# Minibinder variants against Vibrio RsbS

The target was the putative RsbS, negative regulator of sigma-B, from Vibrio.

Target sequence: MESAITINSLDSTLIASIQVDLTNNVLLGFQQQLLEQIHKRSVDGVLLDLSGVGTLDRTNFEHLRKIIDSVGVMGTTCVLVGLRPGLVCALVELNVNTDGLQTVTSLEQGIELINQRRAGGA

Starting binder sequence: SEEAKRRLALILKIIGENKQMVKDLKGILEEYRAEGDTKESLEKRGKLSKFIKILEGSVAHLQVIAANI

Modelled complex:
């Protein structure tokens, strides 16, 4: 198993499921795969499912943040999914900049948010 | 319509999930408050409160959507 991240598509939405703790190698692989997919096709949104992430350090968060910002610069909405209370606490304890991050509790909520944005927020 | 009923049920489920997360984070916020008013505790409480407000805003928005279905 080379990648700890699975990227699937649902219509024009990419769903990235992260099943292991974030490491530098995981994030580099993820970044390459994700940006390649966005470059190759029209993507309305990216759902980054973090429900399987148990630990996070500052270096790995900063890498993840750069990936999220890159997606945003390409005009694609990136929504973090399934941040458990423990992971929220980890982000708070790391004292990192979380401003502008869009978060939802479930994939279903993320899909609903992307669909509403495409329809003009109706 | 059957589609509208399905969407309403989904939105109500999402509201419940967000409310549970708010409850959990508010419990953690109280743990930080119990640490005292150190600089570290105040910083953690401020950041955690921002997450809570985002979730509460999501609940309010979803409640409006649900009311219009």
């Amino acid at each position: 198993m080379e990648s700890a991240i699975t990227i699937n598509s649902l219509d024009s939405t990419l769903i990235a499921s992260i099943q292991v703790d974030l490491t530098n190698n995981v994030l580099l692989g993820f970044q390459q795969q994700l940006l390649e997919q966005i470059h190759k096709r029209s993507v309305d949104g990216v759902l980054l499912d973090l429900s399987g992430v148990g630990t996070l350090d500052r270096t790995n968060f900063e890498h993840l943040r750069k990936i999220i910002d890159s997606v945003g610069v390409m005009g694609t909405t990136c929504v973090l999914v399934g941040l458990r209370p423990g992971l929220v606490c980890a982000l708070v304890e790391l004292n990192v900049n979380t401003d502008g991050l869009q978060t939802v509790t479930s994939l279903e909520q993320g899909i609903e948010l992307i669909n509403q944005r495409r329809a003009g927020g109706a | 319509s059957e589609e509208a009923k399905r969407r309403l049920a989904l939105i109500l489920k999402i509201i419940g999930e967000n409310k549970q997360m708010v409850k959990d984070l508010k419990g953690i916020l109280e743990e930080y408050r119990a640490e005292g008013d150190t600089k570290e505790s105040l910083e953690k409480r401020g950041k955690l409160s921002k997450f809570i407000k985002i979730l509460e805003g999501s609940v309010a928005h979803l409640q409006v959507i649900a009311a219009n279905i």

None of these binders was made or assayed; all structures and effects on binding are predictions.

1. R7K, in the binder's first helix, gave a predicted loss against the starting design, which remained the parent sequence. R7 had formed a salt bridge with target E112, and with lysine there the complex could not be modelled reliably. Lysine kept the positive charge, so the longer reach of arginine, or its broad hydrogen-bonding guanidinium group, may have been what mattered.

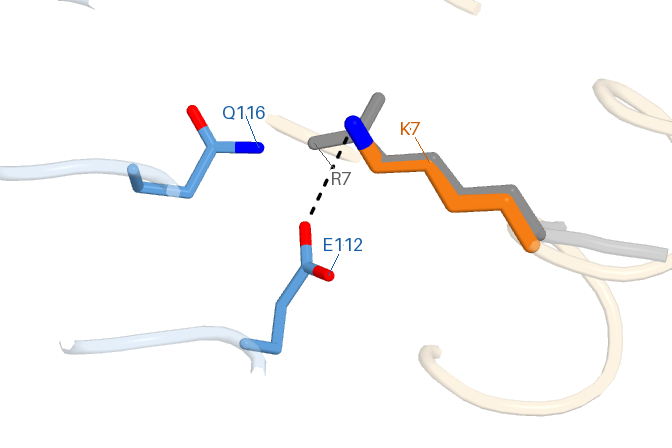
R7K beside target E112 and Q116, with the old side chain in gray, the new one in orange and target residues in blue. Each close-up shows one of several predicted models, with close polar atoms joined by dashes; the text counts only contacts that most of the models share.

2. M21I, further along the first helix, brought a predicted loss and was set aside. M21 had rested against target R84 and P85, where a loop ran into a helix. The variant's placement on the target was uncertain, so its contacts could not be read. Flexible methionine perhaps followed this surface better than the shorter, beta-branched isoleucine could.

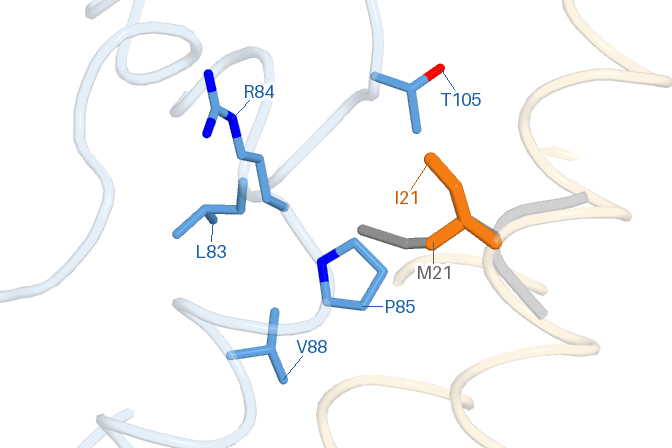
M21I with target L83, R84, P85, V88 and T105.

3. E43R, in the second helix, produced a large predicted gain and entered the parent sequence. The glutamate had only grazed target N95. Arginine lay against that loop residue and hydrogen-bonded both to it and to the backbone of target V92, while binder I11 picked up a contact with target E112. A long hydrogen-bond donor probably suited this site, and replacing a negative charge with a positive one near target E93 may also have helped.

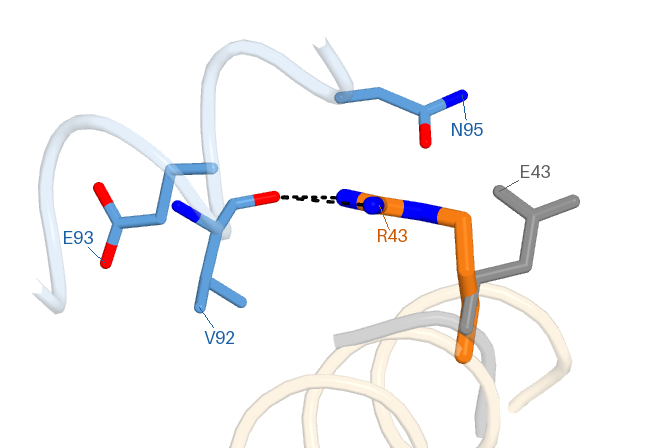
E43R near target V92, E93 and N95.

4. With N18I, in the first helix, the result was a large predicted loss, and asparagine stayed. N18 had hydrogen-bonded to target T105 and Q109, whereas the variant had no dependable binding arrangement. An isoleucine side chain can neither donate nor accept hydrogen bonds, so it would probably have left those polar partners unsatisfied.

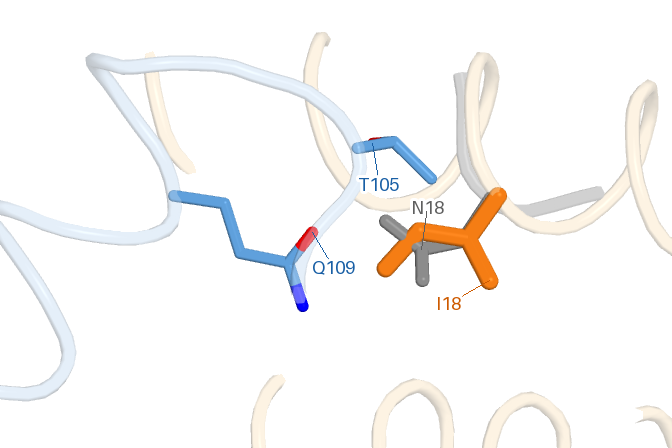
N18I alongside target T105 and Q109.

5. K13H, in the first helix, led to a predicted loss and was not kept. K13 had made only marginal contact with target E108, and histidine made no lasting contact at all. So small a difference explained little. Histidine is mostly uncharged at neutral pH, however, and the change may have removed a longer-range attraction to this acidic part of the target.

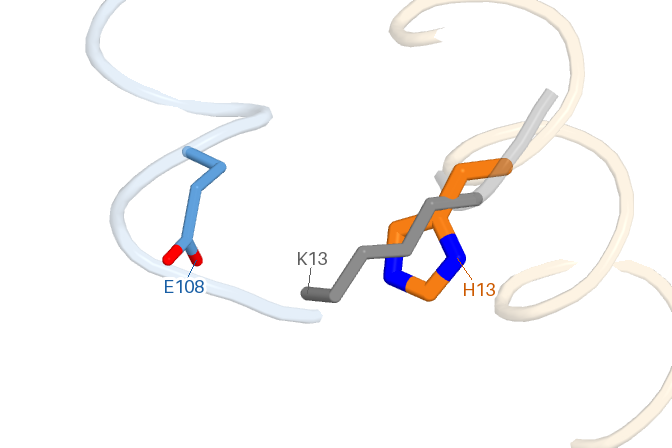
K13H and target E108.

6. L62Y, toward the end of the second helix, yielded a predicted gain and was carried forward with R43. Leucine had scarcely reached target Q109, but tyrosine settled against both Q109 and E112. Binder I14 also gained contact with target E112. The larger ring likely bridged a gap to the target helix, and its hydroxyl would have been compatible with the polar surroundings.

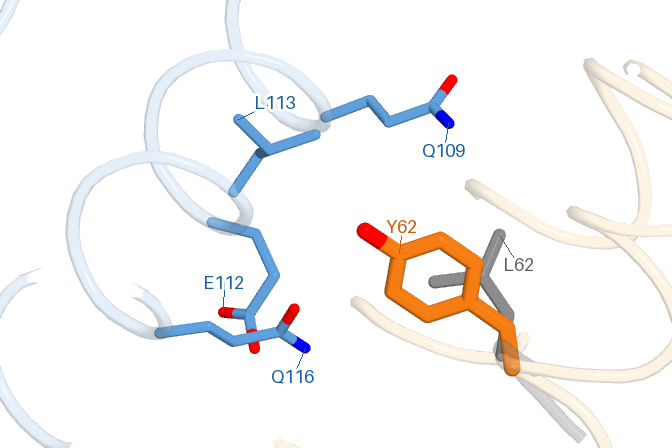
L62Y with target Q109, E112, L113 and Q116.

7. L48K, in the second helix, caused a large predicted loss, leaving the parent sequence as it was. L48 had brushed target V88 and V92, and the lysine variant could not be placed on the target with any certainty. Those light contacts alone hardly accounted for the size of the loss. A charge may have been costly beside this hydrophobic patch, or may have disturbed the packing between the binder's own helices.

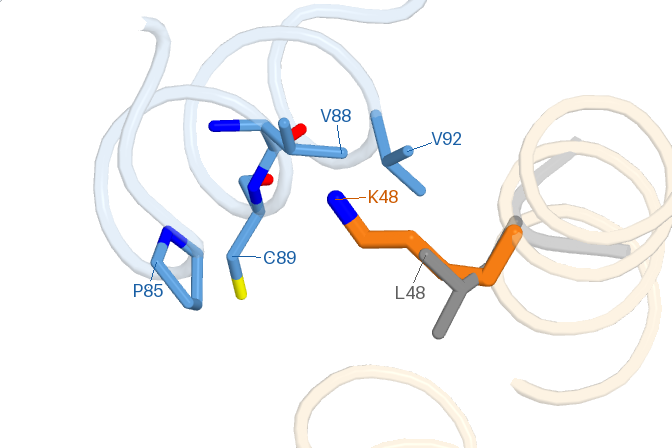
L48K laid onto the parent's pose, with target P85, V88, C89 and V92.

8. The change L25F, in the first helix, came out as a predicted loss and was dropped. Phenylalanine sat against target P85 and V88, just as leucine had. Elsewhere, binder M21 lost its packing against target R84, and binder K47 its packing against target N95. The bulkier ring seemed to shift the surrounding interface without finding a new partner of its own.

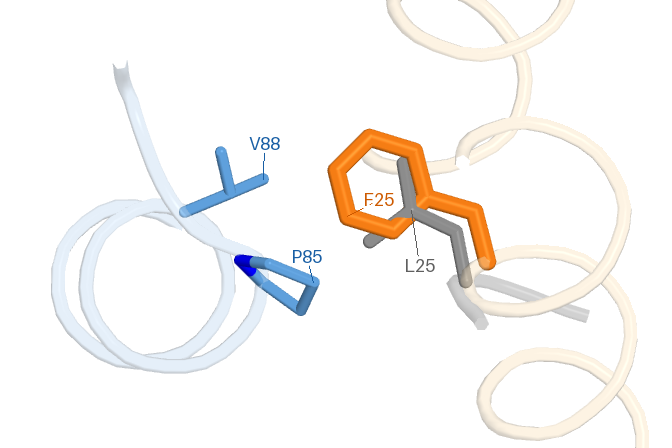
L25F next to target P85 and V88.

9. I14Q, in the first helix, resulted in a large predicted loss, so isoleucine was retained. In the parent sequence, I14 had nestled against target Q109 and E112; no trustworthy complex emerged for the variant. Although both target residues have polar tips, their methylene groups offer a nonpolar surface. Isoleucine plausibly covered that surface better than a flexible, polar glutamine could.

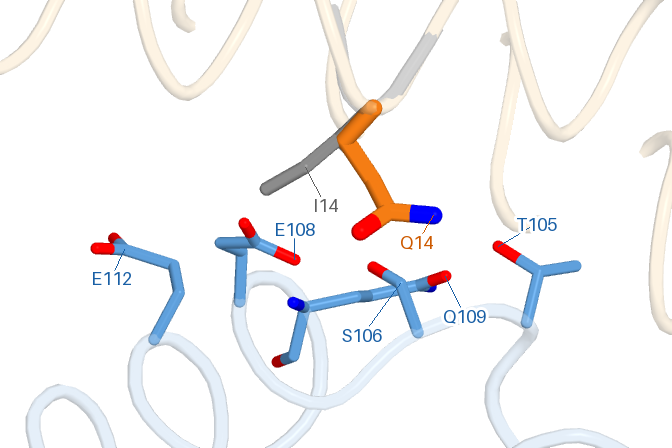
I14Q superimposed on the parent's pose, with target T105, S106, E108, Q109 and E112.

10. K47A, in the second helix, registered a predicted gain and joined R43 and Y62 in the parent sequence. Lysine had leaned on target V92 and N95, hydrogen-bonding to N95 and to the backbone of V96. Alanine kept only the V92 contact, so the contacts did not explain the gain. Alanine's strong helix preference may have contributed, as may relief of crowding or repulsion with binder R43, which engaged target N95 from one turn away.

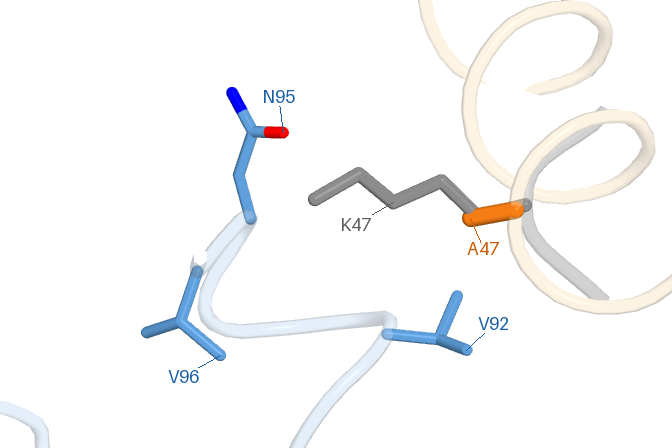
K47A beside target V92, N95 and V96.

11. S58A, in the second helix, left predicted binding essentially unchanged, and serine stayed in the parent sequence. Its hydrogen bond to target Q109 gave way to a faint contact from alanine. Either that bond was worth little, or alanine's greater helix propensity made up for its removal.

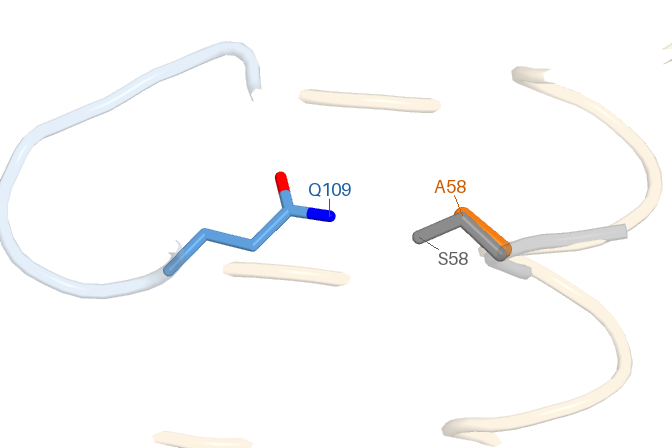
S58A and target Q109.

12. For L55Y, in the second helix, the outcome was a predicted gain, and the change was adopted. Leucine had just skimmed target T105. Tyrosine pressed against T105 and the target strand residue T103, and also hydrogen-bonded to T103. Binder I54 gained contact with target T103, binder E17 was no longer close to the like-charged target E108, and binder M21 lost contact with target R84. The ring's reach and polar tip offered a likely explanation, though these other shifts may have played a part.

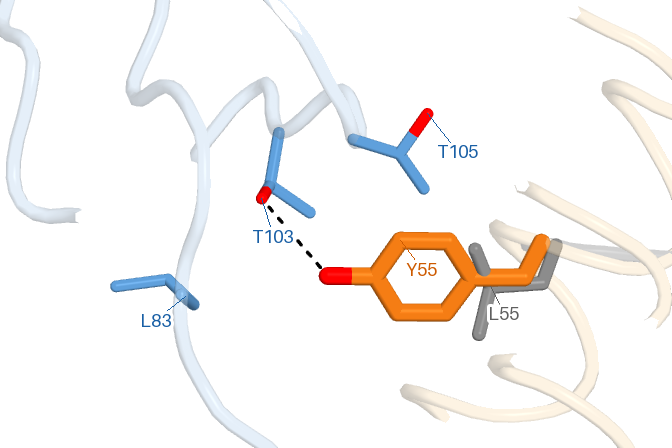
L55Y with target L83, T103 and T105.

13. L25Y, in the first helix, showed a predicted loss and was not taken forward. Tyrosine preserved leucine's contacts with target P85 and V88, but binder D24 and I28 both came away from P85, and binder N18 lost its hydrogen bond to target T105. New contacts from binder L10 to target E112 and from binder E17 to target T105 evidently did not compensate. Together with round 8, this suggested that an aromatic ring was too bulky here.

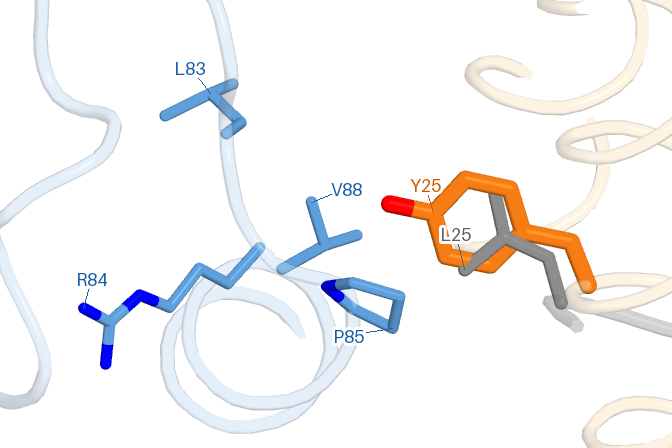
L25Y near target L83, R84, P85 and V88.

14. G16E, in the first helix, made no appreciable difference to predicted binding, and the parent sequence kept glycine. Neither residue had a persistent contact with the target. Glutamate usually suits a helix better than glycine does, but no such benefit was apparent at this position off the interface.

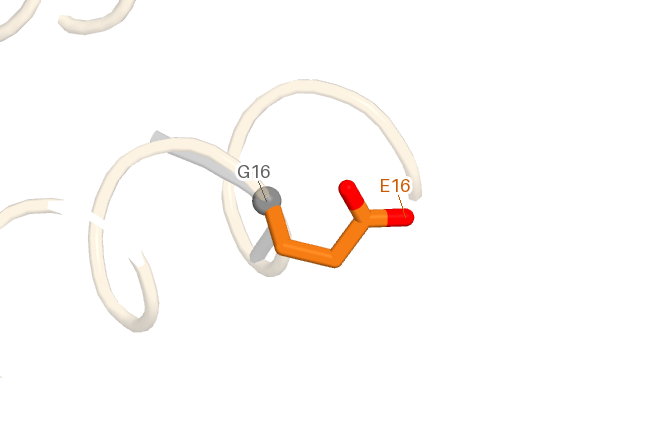
G16E, with no target residue close enough to be drawn.

15. Y55I, in the second helix, returned a predicted loss, and tyrosine was kept. Isoleucine held none of the packing against target T103 and T105, nor the hydrogen bond to T103. Binder I54 also lost target T103, and binder E17 lost its hydrogen bond to target T105. In exchange, binder K13 formed a salt bridge with target E108, and binder M21 met target R84 and T105. Like leucine before round 12, isoleucine probably lacked the length and polar tip to engage the strand.

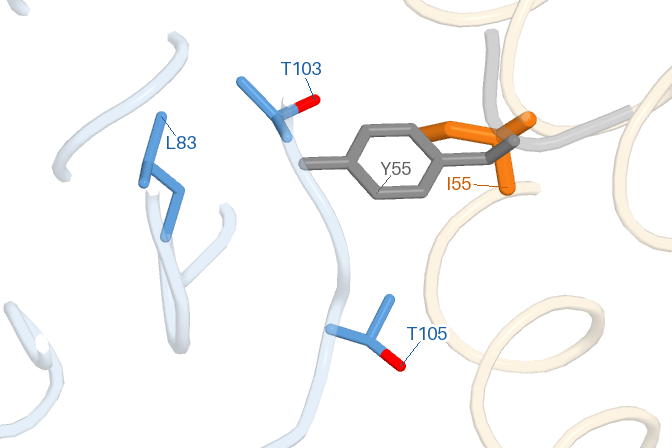
Y55I alongside target L83, T103 and T105.

16. K13R, in the first helix, was about neutral for predicted binding and was not adopted. Arginine, like lysine, made only glancing contact with target E108. Read with the histidine result in round 5, this suggested that a long, positively charged side chain was useful here even without a firm contact.

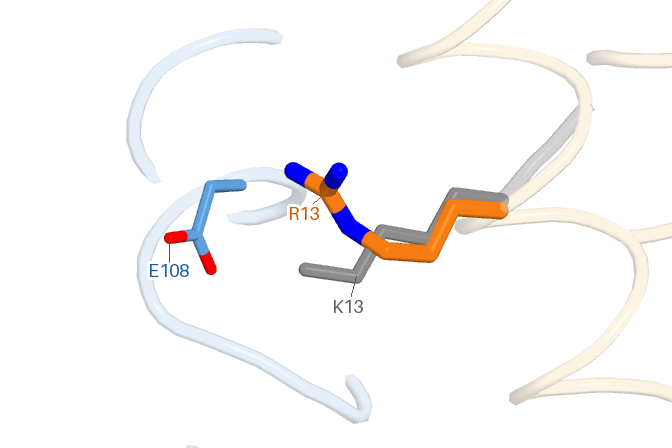
K13R and target E108.

The best design overall was the parent sequence established in round 12. It combined E43R, K47A, L55Y and L62Y, all in the second helix, and showed a large predicted gain over the start, with a confidently modelled interface.

Best binder sequence: SEEAKRRLALILKIIGENKQMVKDLKGILEEYRAEGDTKESLRKRGALSKFIKIYEGSVAHYQVIAANI

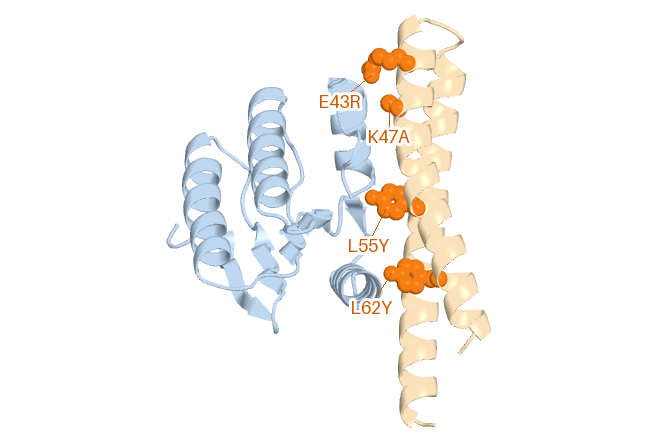
The whole final complex, with the target in pale blue, the binder in pale orange and side chains that differ from the start as orange spheres.

Along target T103 to Q116, the predictions favored a mix of polar bonds and nonpolar packing. Binder R7 paired with target E112, binder N18 hydrogen-bonded to target T105 and Q109, and binder I14 supplied a hydrophobic surface against target Q109. Tyrosines at binder positions 55 and 62 reached surfaces that leucine had hardly met. Lysine or arginine served equally at binder position 13, while positions 16 and 58 tolerated the one alternative tried at each.

Around target P85, V88 and V92, the predictions favored methionine at binder position 21 and leucines at 25 and 48. Beside the target's N95 loop, they preferred arginine at binder position 43 and, with that arginine present, a small alanine at 47. Binder I28, Y32 and F51 also packed in this region, and binder K44 and K50 formed salt bridges with target E93 and D99 respectively, but these positions were never varied.

The changes to avoid most, by prediction, were those that switched polarity at key binder sites: a hydrophobic residue for N18, a polar one for I14 or a charged one for L48. Aromatic rings at position 25, lysine at 7, histidine at 13 and isoleucine at 21 or 55 were also disfavored. Among the aromatic replacements, the predictions rewarded extra bulk where it reached new target residues and penalized it where leucine already fitted.